# A nanobody against an Oceanotoga anti-sigma factor antagonist

Target, the anti-sigma factor antagonist from Oceanotoga (possibly one domain of it): MKCEYEQKLDNKVLLVKISGDFDVYFHKQIKDDLNTAIEREGSRYIILDFKNLNYIDSSGLGSLISLIKNTSSLSKKLCIISPKSNILKIFALTKLDQVLTIFKDYEEALKSYELN

Starting nanobody, numbered sequentially along the chain: QVQLVESGGGSVQAGGSLRLSCAASGQTSSINTTGWFRQAPGKEREGVAALRWSDGKTYYADSVKGRFTVSLDNAKNTVYLQMNSLKPEDTALYYCAATMFKGAVTIDPEYYPYWGQGTQVTVSA

Folding the sequences together gives this model.
């Protein structure tokens, strides 16, 4: 389980690469680390890169929902990019894909936010 | 929840036409793209066509370009697949699918979590 943080576009974007599993064992650590970074950094666009995320369970989904709510309360935008098909299916089964903002990749997220 | 119901399948002779409908219900405002897919007996499911709801941008598999047209009736939340110049190799179970996934229009089924039950198209020689 690893989170890698990168400031992009003159610190307008906080890109977070999440690798491994977002589950009962790690969900709180991931949530706490992300909330700290989101609250500390001035970036108004938070992009969670799920390309290397292998699994998410109900605890991880709960933490993800909490992150989305906190980000919105700070008047920041959060999206997910590059989720694997199994993660997309989990989002659909739980209907979270209807409330999450999900893009294919970083370039599509920038285009949608008009940051390119 | 998004629910998709296909209709308009049937039997037709080669060279004929059919129009398939994909009626969407539920949280249809969340749909970004509707895709049409097909699966022939003994073959893998393949993408046929897709349409993005916001601007009508389309994408077609090479095998159906010029013969098939996808369109949207926003008032009815219905996507159509007009199939002209049908060939026996177009025989398949046709599915519509929907995705909330934002971005470029794709016919890759991996990106479609919501699926209808399918409607059969049979093209006789």

None of these binders has been made or assayed, so every structure and effect on binding is a prediction.

## CDR3 across the target's helix and strand

Round 1 mutates the nanobody from F to R at position 101 and Y to F at position 114, and the design ranks far lower than the starting template. In the template, F101 lies against target P83, L88, I102, F103 and K104, while Y114 touches A92 and hydrogen-bonds to D97. The variant has no reliable pose. Putting a charge on a largely hydrophobic patch and removing a hydroxyl could each hurt, and the pair cannot be separated.

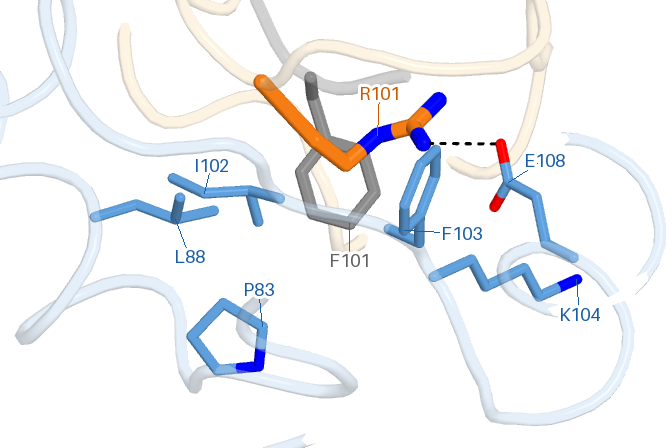
F to R at position 101 near target L88, I102 and F103, with the old side chain gray, the new one orange and target residues blue. Dashes in these pictures mark polar contacts in a single prediction; a bond that most other predictions lack is treated as absent in the text.

Round 2 tries P to Y at position 113, which ranks lower. The compact proline rests on A92 in a target helix. Tyrosine is bulkier and frees the backbone that proline restrains, either of which might matter, but the complex is too uncertain to show new contacts.

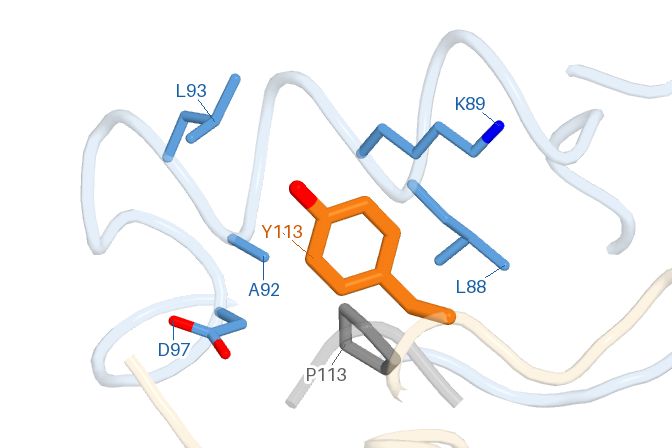
P to Y at position 113, near target A92 and L93.

Round 3 pairs E to P at position 110 with Y to N at position 111, and the ranking drops. In the template, E110 only grazes target S85 and L88, and Y111 grazes L88 and K104. Such light contacts explain little, and the variant cannot be placed with confidence. A change in the shape of CDR3 is one possibility.

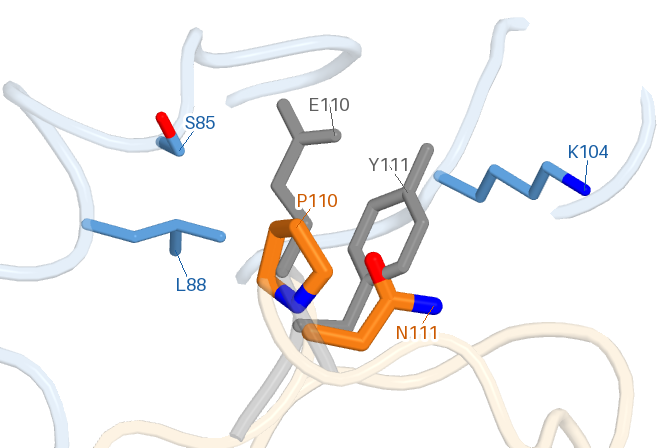
E to P at position 110 and Y to N at position 111, laid onto the template's pose near target S85, L88 and K104.

## The target strand at T101 to F103

In round 4, K to R at position 102 ranks below the template. The binder's lysine lies along target T101 and F103, and its backbone hydrogen-bonds to that of I102. Arginine keeps the charge and could in principle keep the backbone bond, so the old contacts do not explain why no dependable pose emerges.

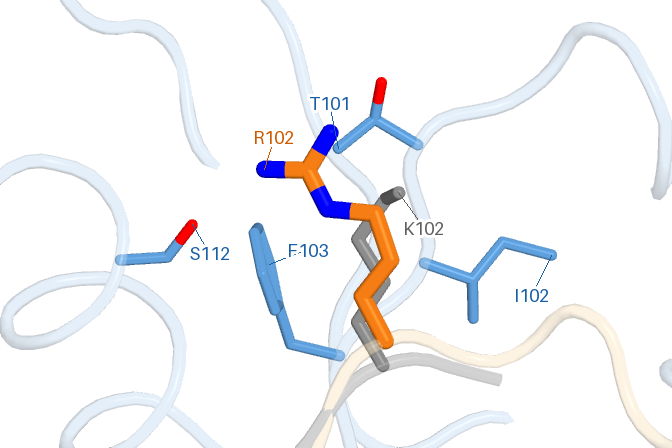
K to R at position 102, laid onto the template's pose beside target T101, I102 and F103.

Round 5 combines K to R at position 102 with E to D at position 110, and this design ranks higher. R102 sits against target V99 and T101, hydrogen-bonds to the backbone of Q98, and pairs its own backbone with L100 as well as I102. D110 settles against target S85, which the longer glutamate only brushed. Binder S30 loses contact with Q98, and Y114 loses its hydrogen bond to D97.

Since arginine alone ranks lower, the aspartate matters in this combination, perhaps by letting the loop sit differently along the strand. It is not tried by itself. Both mutations enter the template.

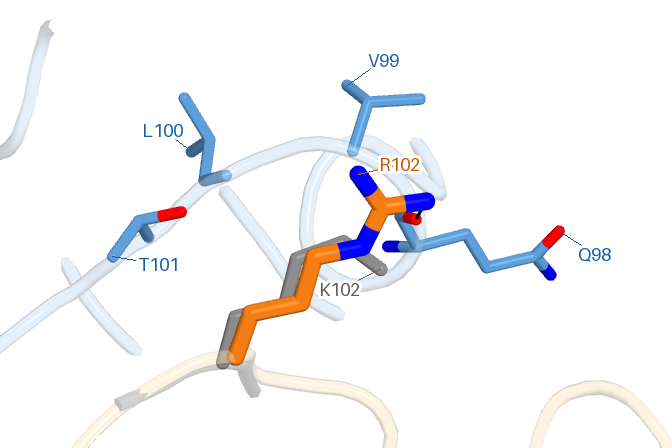
K to R at position 102, with the old binder laid onto the new pose beside target Q98, V99, L100 and T101.

## The surface around target A92 and D97

Round 6 makes K to S at position 57 and P to Y at position 113, and falls far down the ranking. K57, in CDR2, has no consistent contact with the target, whereas P113 still rests on A92. The variant's placement is unresolved, and this round cannot divide the loss between the mutations.

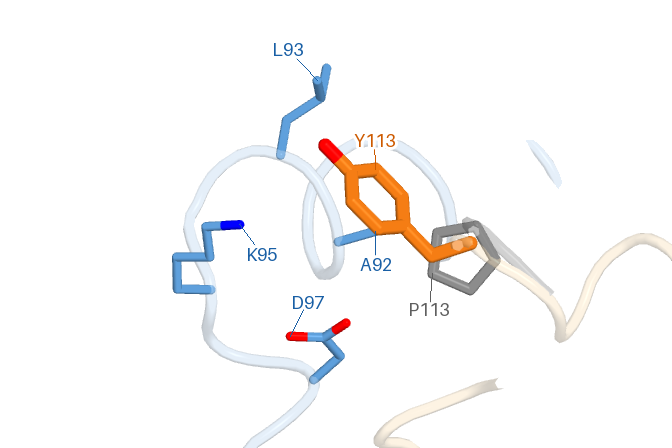
P to Y at position 113, laid onto the template's pose near target A92, L93, K95 and D97.

Round 7 brings M to G at position 100 and R to K at position 102, with a lower ranking as the result. Methionine covers target D97 and Q98, but glycine, lacking a side chain, only skims D97. Lysine keeps contact with T101 but loses the arginine's hydrogen bonds and its contact with V99. Binder A104 also comes away from target F103. The interface thins at both mutated positions, so either may contribute.

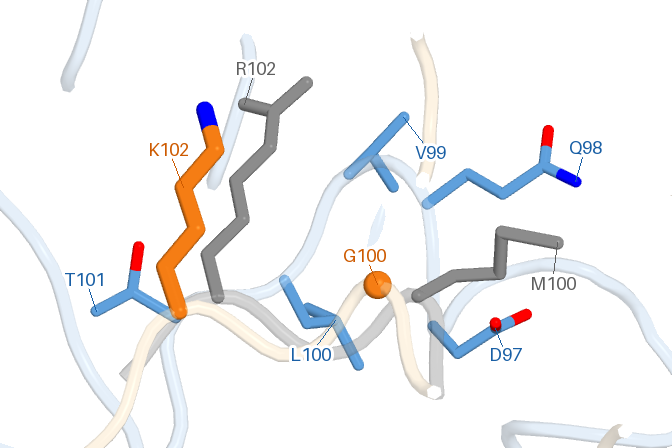
M to G at position 100 and R to K at position 102, beside the target stretch from D97 to T101.

With G to K at position 103 and Y to F at position 114, round 8 ranks far lower. In the template, G103 lightly touches target I102 and F103, and Y114 lightly touches K95 and D97. No trustworthy complex is predicted. Lysine might crowd the strand, though the missing tyrosine hydroxyl could also play a part.

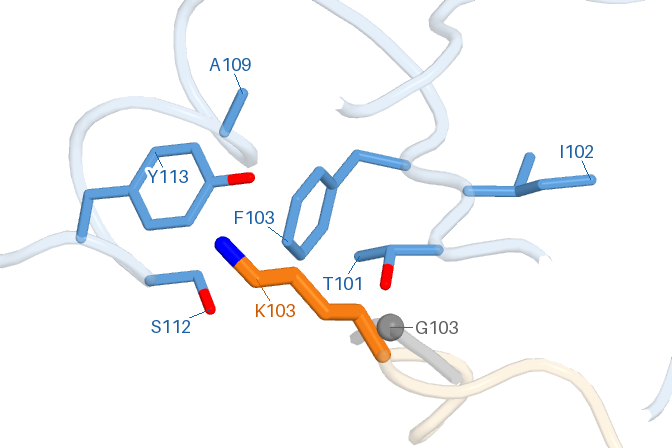
G to K at position 103, laid onto the template's pose near target T101, I102 and F103.

Round 9 applies P to Y at position 113 alone, and it ranks far below the template. Proline's contact with target A92 gives way to an uncertain pose. Tyrosine is therefore enough to cause a large drop in this template, without the serine of round 6.

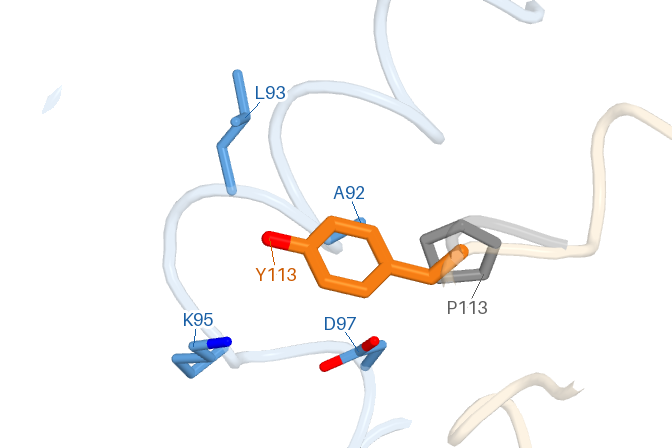
P to Y at position 113, laid onto the template's pose with target A92, L93, K95 and D97 drawn.

Y to L at position 114, in round 10, also ranks far lower. The tyrosine's faint contacts with target K95 and D97 hardly account for so large a loss, and the leucine variant has no credible pose to inspect. Tyrosine may help support CDR3 itself, in a way that a branched aliphatic side chain cannot.

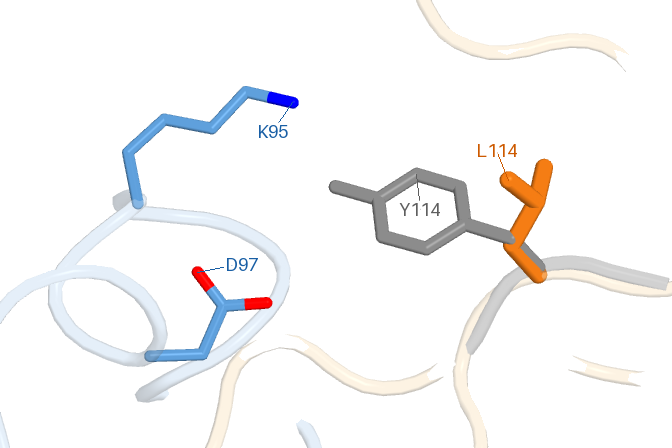
Y to L at position 114, laid onto the template's pose near target K95 and D97.

## CDR3 positions away from the target

Round 11 changes T to R at position 99 and P to E at position 109, and the design ranks far higher. Neither position touches the target consistently, before or after, but contacts shift elsewhere. Binder S30 regains Q98, F101 gains target L100 and leaves F91, and R102 trades its hydrogen bond to the Q98 backbone for one to the V99 backbone. Binder A104 loses target F103.

The effect seems indirect, perhaps a reshaping of CDR3 once the proline is gone and the new charges are present. Neither mutation can be credited alone, and both are carried forward.

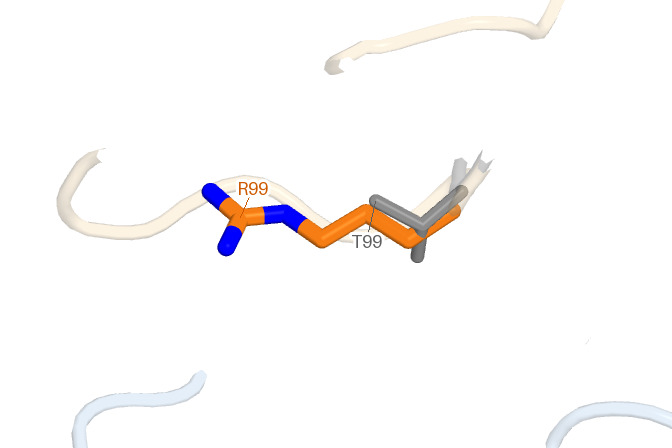
T to R at position 99, with no target residue close enough to be drawn.

Round 12 tests T to N at position 106 and ranks about level with the template, which stays as it is. Neither residue makes a lasting contact with the target, consistent with a position that tolerates a swap between small polar side chains.

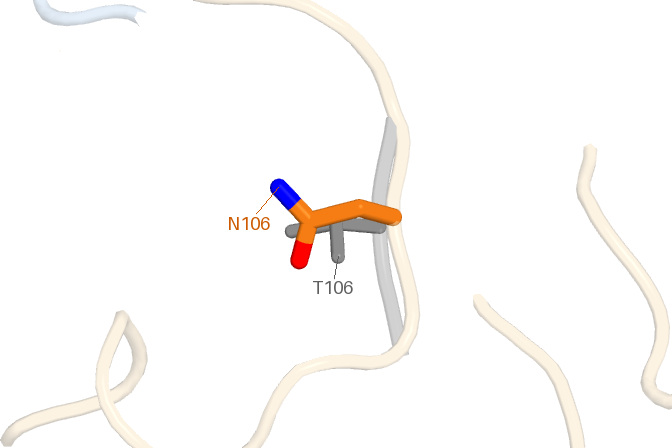
T to N at position 106, with no target residue near enough to show.

## Binder positions facing target A92 and I102

In round 13, P to E at position 113 sends the design far lower. Proline offers target A92 a nonpolar surface. Glutamate would bring a negative charge to that spot, near the acidic D97, which is a plausible mismatch, although the variant's pose is too doubtful to confirm it.

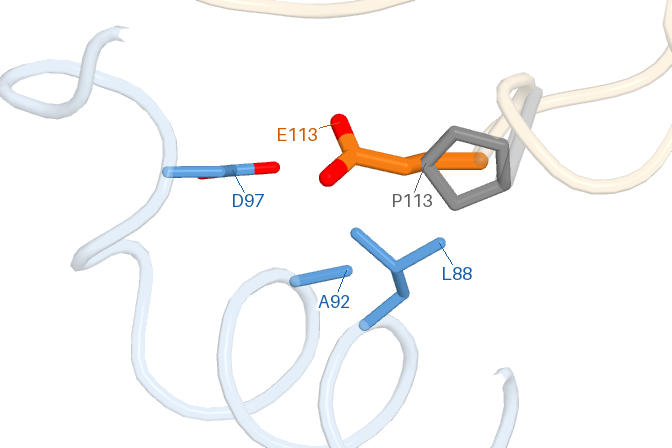
P to E at position 113, laid onto the template's pose near target L88, A92 and D97.

Round 14 returns to P to Y at position 113, which now ranks higher and joins the template. Tyrosine keeps the contact with target A92 and extends it to L93, spreading its ring over a nonpolar part of the helix. The same mutation ranks far lower in round 9, and the templates differ only by R99 and E109. That pair presumably arranges the loop so that the ring can fit.

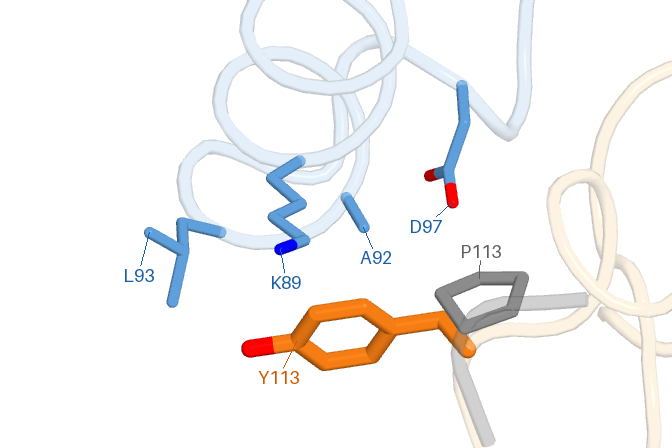
P to Y at position 113, beside target K89, A92, L93 and D97.

Round 15 introduces G to I at position 103, and the ranking falls steeply. Glycine just brushes target I102 and F103, and with isoleucine no convincing pose is found. Although these neighbors are hydrophobic, the loop may need glycine's small size or backbone freedom here, which would also fit the lysine variant of round 8.

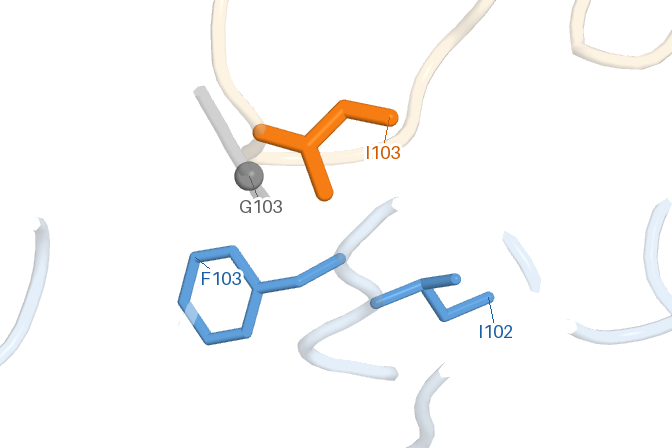
G to I at position 103, next to target I102 and F103.

## What the target asks of a binder

The best design is that of round 14, which carries R99, R102, E109, D110 and Y113, ranks far higher than the start and has a confidently predicted interface: QVQLVESGGGSVQAGGSLRLSCAASGQTSSINTTGWFRQAPGKEREGVAALRWSDGKTYYADSVKGRFTVSLDNAKNTVYLQMNSLKPEDTALYYCAARMFRGAVTIDEDYYYYWGQGTQVTVSA

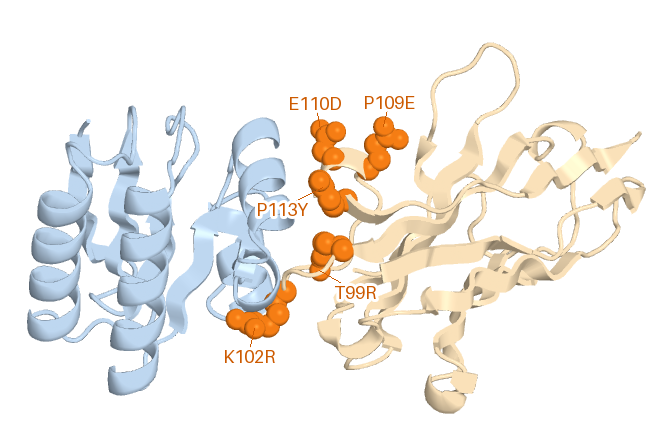
The whole final complex, with the target pale blue, the binder pale orange and the side chains that differ from the start as orange spheres.

The predictions favor a CDR3 that combines backbone hydrogen bonds with nonpolar packing. Binder M100 covers target D97 and Q98, with S30 of CDR1 also meeting Q98. The aromatic F101 lies against target L88, D97, L100 and I102, and its backbone bonds to that of D97. R102, favored in the company of D110, pairs its backbone with target L100 and I102 and hydrogen-bonds to T101 and the V99 backbone. Binder A104 touches target E108.

On the target's helix, the models favor aromatic side chains, with Y111 on L88 and Y113 on A92 and L93. Tyrosine at 113 helps only once R99 and E109 are present, so residues that never steadily touch the target can still decide what fits.

The predictions argue against isoleucine in place of G103, glutamate at 113 and leucine in place of Y114. Replacing M100, F101 or Y111 also looks unfavorable, though each is changed only alongside another mutation. Above all, the modelled value of a side chain depends on the rest of the loop, so a mutation that ranks lower in one template can rank higher in another.